# Mutating a minibinder against ribosomal protein bS20

The binder covers the end of one helix, the loop that follows it and part of the last helix of small ribosomal subunit protein bS20 from Chloroflexota.

Target sequence: MPSIRSARVSNRRMLRNRSIRRSIRTYRTNAQRAFETGSLDESRTAASLVTRVLDKAARKGVIHPNKAARLKSRIAKKLNSIVS

Starting binder, 93 residues: PGRLSRRDRRELRRLIRQLKRAIKAAEQNPKPKGQALYAARSAAKRAKRLVRRGALPRRQYRALKRLVRAIKRSGGDRAKIIREFKKVLRLLE

This is the structural model for those sequences.
Amino acid sequence: MPSIRSARVSNRRMLRNRSIRRSIRTYRTNAQRAFETGSLDESRTAASLVTRVLDKAARKGVIHPNKAARLKSRIAKKLNSIVS
Amino acid sequence: PGRLSRRDRRELRRLIRQLKRAIKAAEQNPKPKGQALYAARSAAKRAKRLVRRGALPRRQYRALKRLVRAIKRSGGDRAKIIREFKKVLRLLE
């Protein structure tokens, strides 16, 4: 019975991790669109949403905290290039 | 030039649409240079992929690279930025 319970926990974690990775892709795509043609407010909002999902992914162990930090830095750089 | 795949035709339409949207955004932005430059670089990256696939002539990709340079040298002049985007759009349409 322990192996059945352990398999259920692993499966739920795997599905959650896939969902988080899919969310990162979606938010980054939306941010790209906003950076290209959106208002400054839309771009700021999109960057914030990417930051939130990256922080969540790092807390859940889906991505390394250093990767989350690097990706957040890249998003901030892109936003800053647009506002000047 | 060979026959374009459905995927390549779709990506070319996206490139054209991307440029049209960038013009519209520049018209509505008091300080358009930063966003215009971001959009032009993004369009150039898409065009580079299309050249690698044989779906876009190299000269049209070079025009997008020149657009990036022209926006950098524009001094932020909205009318100049929009004219430069329109030049490239005409080459693609």
């Amino acid at each position: 019975m322990p192996s059945i319970r352990s398999a259920r926990v692993s499966n739920r974690r795997m599905l959650r991790n896939r969902s988080i990775r899919r969310s990162i892709r979606t938010y980054r795509t939306n941010a790209q669109r906003a950076f290209e043609t959106g208002s400054l407010d839309e771009s700021r909002t999109a960057a914030s949403l990417v930051t939130r999902v990256l922080d969540k992914a790092a807390r859940k162990g889906v991505i390394h905290p250093n990767k989350a930090a690097r990706l957040k830095s890249r998003i901030a750089k892109k936003l800053n290039s647009i506002v000047s | 030039p060979g026959r374009l795949s459905r995927r390549d035709r779709r990506e070319l339409r996206r490139l054209i649409r991307q440029l049209k949207r960038a013009i519209k955004a520049a018209e509505q932005n008091p300080k358009p240079k930063g966003q215009a430059l971001y959009a032009a670089r993004s369009a150039a990256k898409r065009a580079k992929r299309l050249v690698r696939r044989g779906a876009l002539p190299r000269r049209q990709y070079r025009a997008l690279k020149r657009l990036v340079r022209a926006i950098k040298r524009s001094g932020g002049d909205r009318a100049k930025i929009i004219r430069e985007f329109k030049k490239v759009l005409r080459l693609l349409e």

All structures and effects described here come from computation, and none was measured in the laboratory.

## G34D and A39V

Problem. In binder helix 2, G34 grazes target S81 and I82, and A39 rests against target E36. What do G34D and A39V do?

Solution. The predicted effect is strongly negative, leaving no reliable binding pose. Either larger side chain may crowd the target.

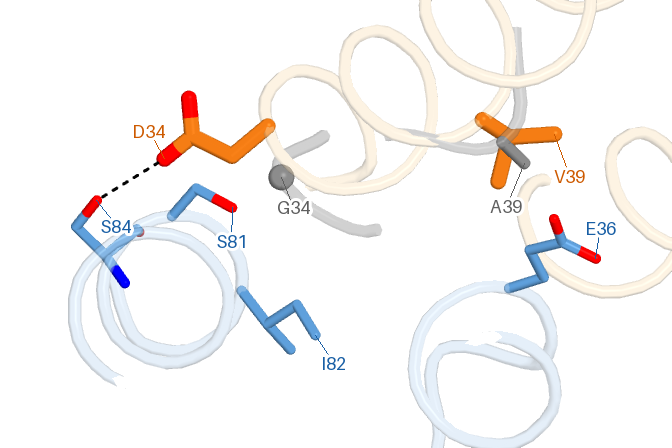
G34D and A39V near target E36, S81 and I82, with old side chains gray, new ones orange and target residues blue. These views use one predicted model apiece and draw its polar contacts as dashes; the text follows the consensus of the predictions, so the two can differ.

## Q35F

Problem. Binder Q35, in helix 2, hydrogen-bonds to the backbone of target F35 and G38 and touches E36, T37 and I82. How does Q35F fare?

Solution. It is predicted to bind far worse, with no dependable placement. Phenylalanine cannot make those hydrogen bonds, which probably anchor the binder.

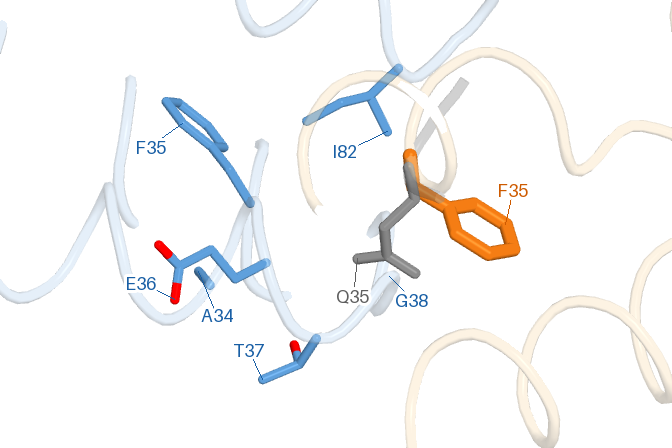
Q35F beside target residues A34 to G38 and I82.

## R21W and Q35R

Problem. Binder R21, in helix 1, lies against target T37, while Q35 holds the target backbone. What follows from R21W with Q35R?

Solution. Predicted binding is greatly reduced and the pose becomes uncertain. Arginine may be too long to replace glutamine's bonds, though tryptophan could also interfere.

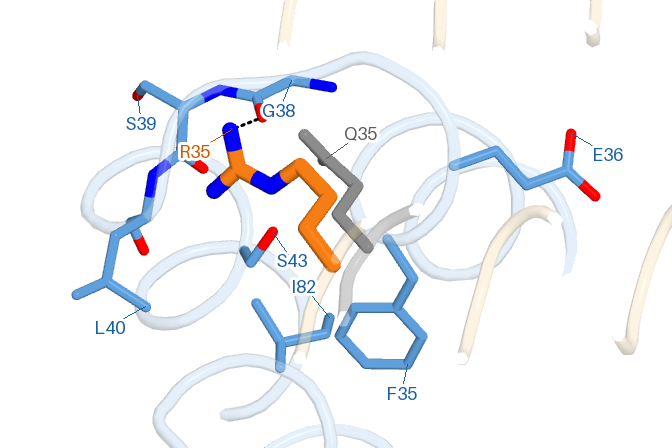
Q35R with target F35, E36, G38 and I82.

## P32V and A44L

Problem. Binder P32 and A44, in helix 2, have no lasting contact with the target. Do P32V and A44L matter?

Solution. The modelled interface deteriorates. Neither new residue engages the target, but binder Q35 loses touch with target T37, perhaps through a shift in the helix.

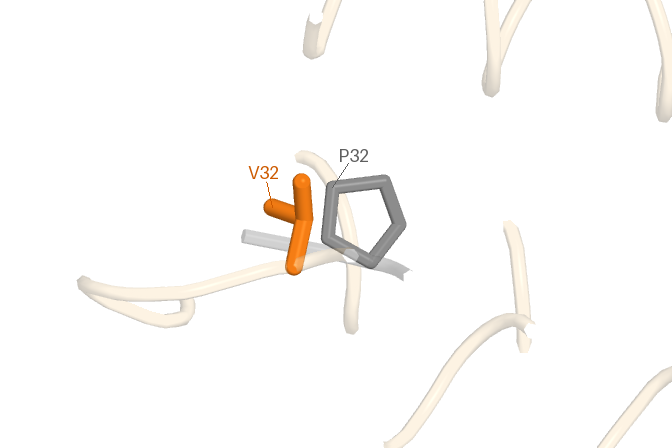
P32V, with no target residue close enough to draw.

## Q18M and Q35L

Problem. Binder Q18, in helix 1, hydrogen-bonds to target E36, and Q35 to the target backbone. What happens with Q18M and Q35L?

Solution. This variant comes out far behind in the prediction, without a credible pose. Both mutations remove hydrogen-bonding amides, so either could be responsible.

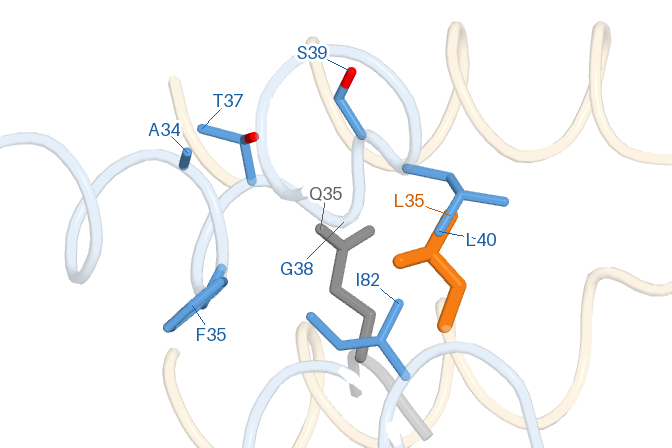
Q35L with target A34, F35, T37 and G38.

## A39R

Problem. Binder A39 sits against the acidic target E36. How does A39R change things?

Solution. The predicted effect is sharply negative, and no trustworthy pose emerges. Despite its complementary charge, arginine probably lacks room here.

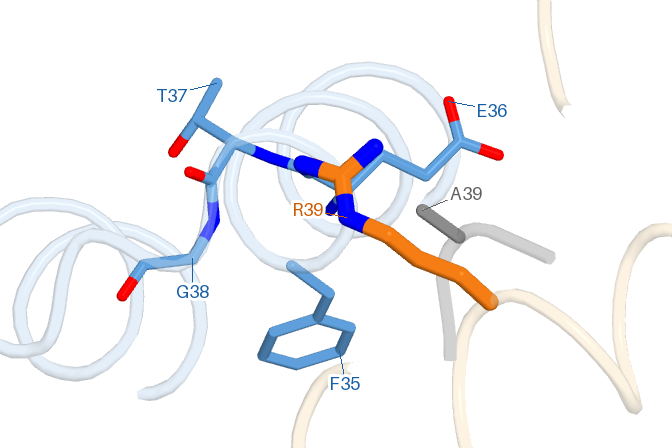
A39R beside target residues F35 to G38.

## K31N and Y38F

Problem. Binder loop residue K31 makes no steady contact. Binder Y38, in helix 2, nestles against target Q32, F35, E36, K78 and I82, hydrogen-bonding to Q32. What do K31N and Y38F bring?

Solution. Predicted binding is improved, and this variant becomes the running best. Binder F38 keeps all five neighbours without the hydrogen bond, while N31 brushes target V83 and S84. The ring seems to matter more than the hydroxyl, but either mutation could supply the gain.

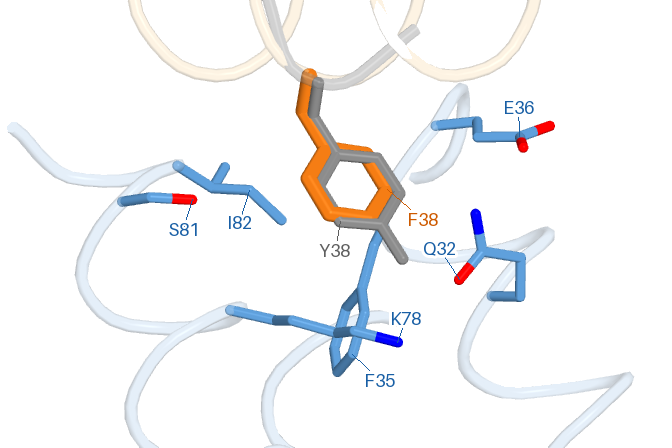
Y38F among target Q32, F35, E36, K78 and I82.

## A22G and A25L

Problem. In binder helix 1, A22 skims target T37 and A25 leans on it. What is the effect of A22G with A25L?

Solution. The variant is predicted to bind much worse and has no clear pose. Glycine may loosen the helix, or leucine may crowd the target loop.

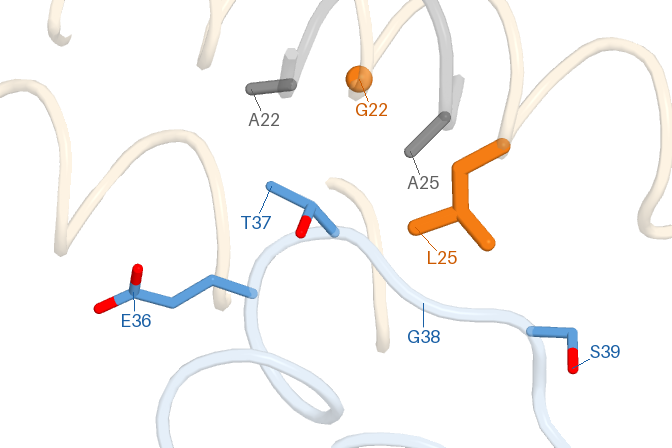
A25L and A22G near target residues E36 to S39.

## Q18M and F38W

Problem. Binder Q18 bonds to target E36, and F38 occupies the patch around target F35 and I82. How do Q18M and F38W compare?

Solution. The modelled interface deteriorates severely, leaving placement uncertain. Tryptophan may be too large, although the removal of Q18's amide clouds that inference.

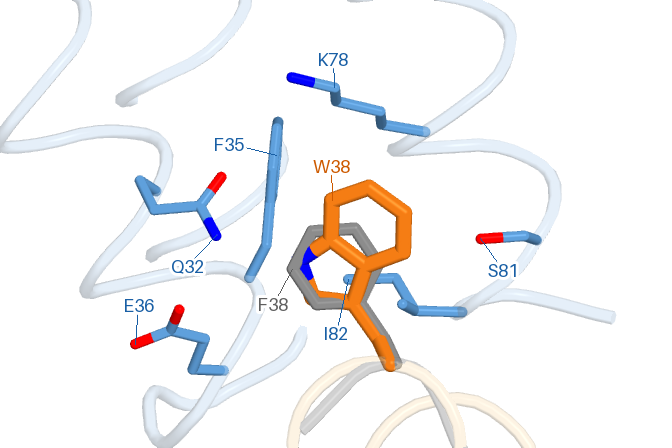
F38W among target Q32, F35, E36, K78 and I82.

## R21N and F38L

Problem. Binder R21 touches target T37 near the like-charged R33, and F38 meets five target residues. What comes of R21N with F38L?

Solution. Predicted binding is heavily reduced, with no convincing pose. Leucine may cover the patch poorly, or asparagine may suit T37 less well.

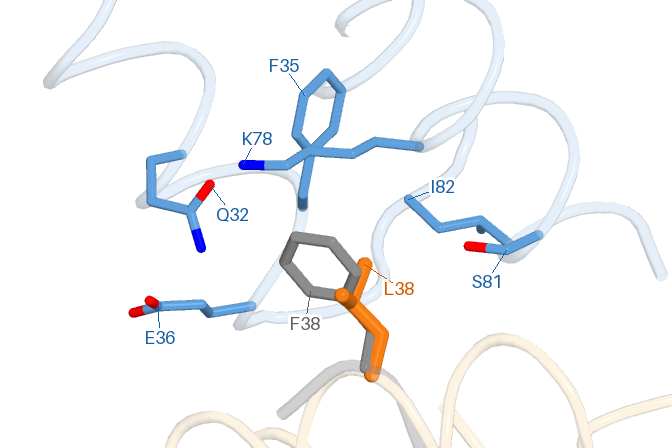
F38L among target Q32, F35, E36, K78 and I82.

## R21E and A22K

Problem. Binder R21 is close to target R33 and, along with A22, borders target T37. What do R21E and A22K do?

Solution. The pair falls far behind in the prediction and yields no reliable pose. Removing the repulsion from R33 appears insufficient; two charged side chains may fit badly around T37's methyl group.

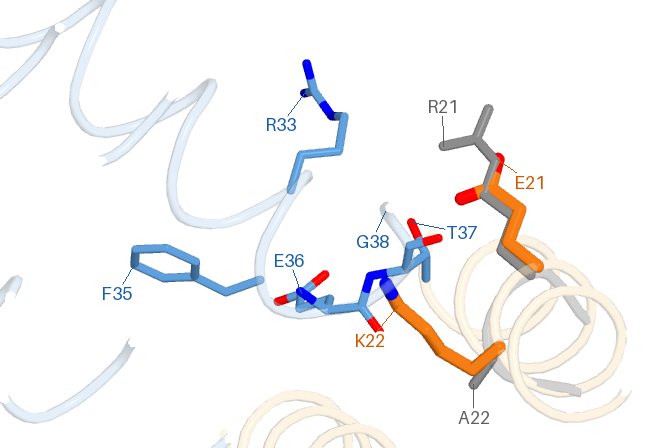
R21E and A22K, laid onto the earlier design's pose, near target R33, E36 and T37.

## F38M

Problem. The ring of binder F38 spans target Q32, F35, E36, K78 and I82. How does F38M perform?

Solution. It is predicted to bind worse. Methionine keeps four neighbours but loses Q32, and binder S42 no longer presses against target E36. A flexible chain probably fills this patch less well than a flat ring.

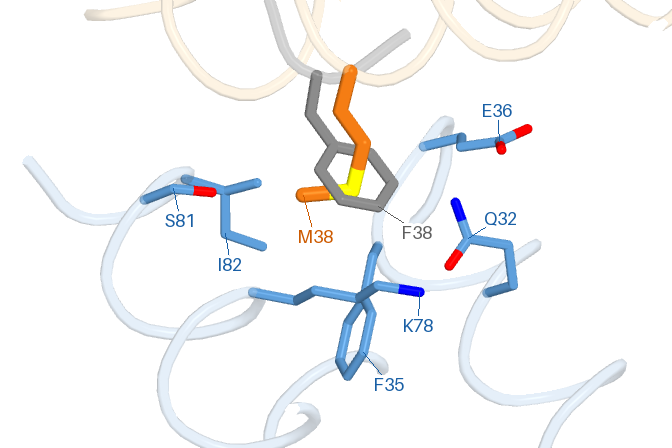
F38M among target Q32, F35, E36, K78 and I82.

## R21L and A22V

Problem. Binder R21 rests on target T37 near R33, and A22 just reaches T37. What results from R21L with A22V?

Solution. The modelled interface improves, giving a new running best. Binder L21 keeps the T37 contact without the charge repulsion, and V22 grazes target E36 and T37. Moderately sized nonpolar residues may suit this edge, though their contributions cannot be separated.

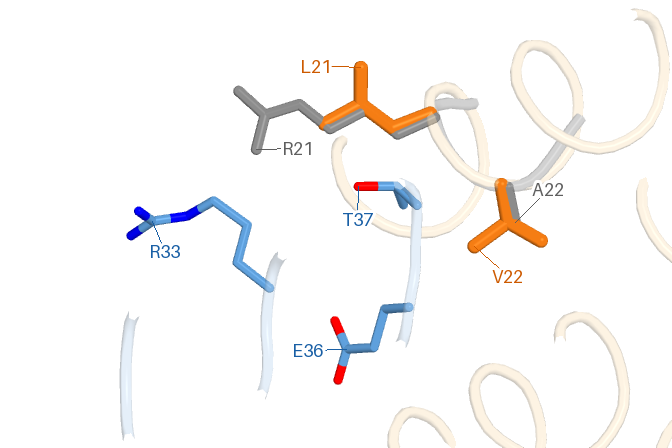
R21L and A22V near target R33, E36 and T37.

## F38Y and Q60V

Problem. Binder F38 sits in its five-residue target patch, while Q60, in helix 3, makes no persistent contact. What about F38Y with Q60V?

Solution. The predicted effect is negative. Tyrosine regains the hydrogen bond to target Q32, and V60 stays out of contact. The hydroxyl may cost more to strip of water than its bond repays, but Q60V could act indirectly.

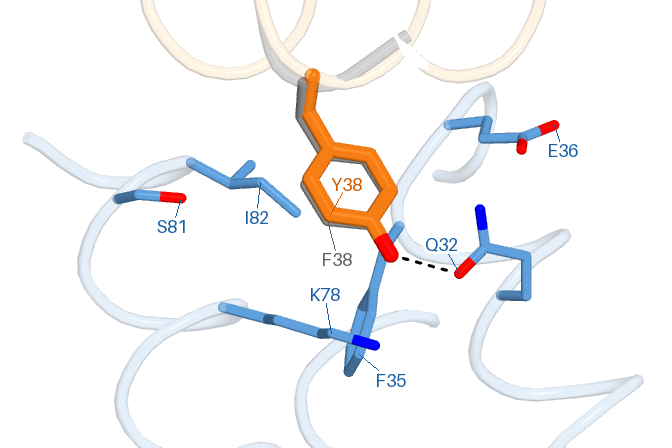
F38Y among target Q32, F35, E36, K78 and I82.

## A39S

Problem. Binder A39 lies against target E36. What does A39S do?

Solution. It comes out ahead in the prediction and is carried forward. Serine keeps the contact and hydrogen-bonds to the E36 backbone. Binder R46 gains a salt bridge with E36, while binder Q18 loses its bond to E36 and A25 its contact with T37. Serine probably offers a hydroxyl small enough for a space that appears too tight for arginine and perhaps valine.

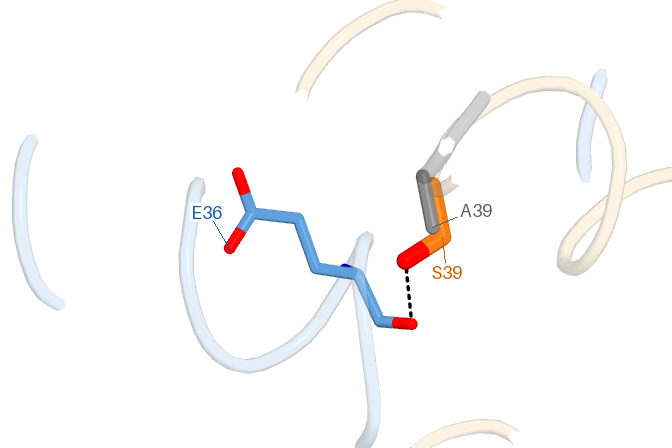
A39S beside target E36.

## Q35F and F38R

Problem. Binder Q35 now bonds to the backbone of target A34, F35 and G38, and binder F38 still fills its patch. How do Q35F and F38R fare together?

Solution. Predicted binding is drastically reduced, with no dependable pose. Q35F was already damaging alone, and arginine may additionally be repelled by target K78.

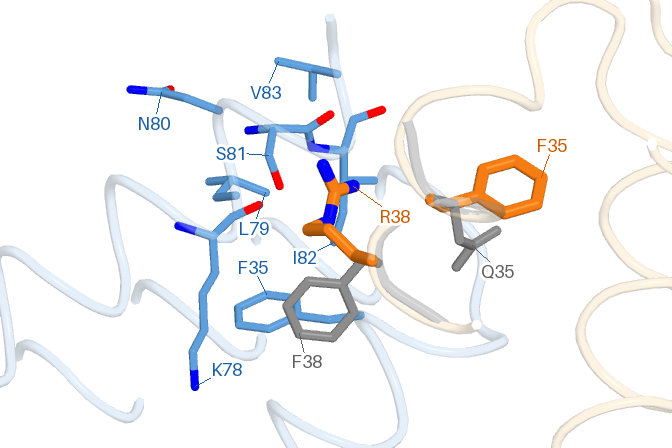
Q35F and F38R, laid onto the earlier design's pose, near target F35, K78 and I82.

## What this target wants from a binder

The best design carries R21L, A22V, K31N, Y38F and A39S. It is predicted to bind far better than the start, with a confidently modelled interface.

Final sequence: PGRLSRRDRRELRRLIRQLKLVIKAAEQNPNPKGQALFSARSAAKRAKRLVRRGALPRRQYRALKRLVRAIKRSGGDRAKIIREFKKVLRLLE

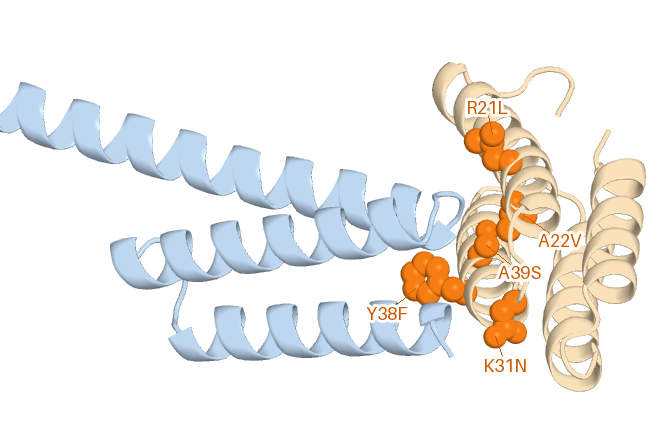
The final complex, with the target pale blue, the binder pale orange and side chains that differ from the start as orange spheres.

The predictions favor an interface carried by binder helix 2. Glutamine at 35 bonds to the backbone of target A34, F35 and G38, and phenylalanine at 38 covers target Q32, F35, E36, K78 and I82. Target E36 is best met by small hydroxyl-bearing residues, binder S39 and S42, with R46 supplying a salt bridge. In helix 1, the nonpolar pair L21 and V22 is favored beside target T37.

The predictions argue against replacing binder Q35, exchanging the ring at 38 for methionine, or putting arginine at 39. Other residues at 38, charges at 21 and 22, and extra bulk at 25 or 34 also look unfavorable, though these appear only in paired mutations.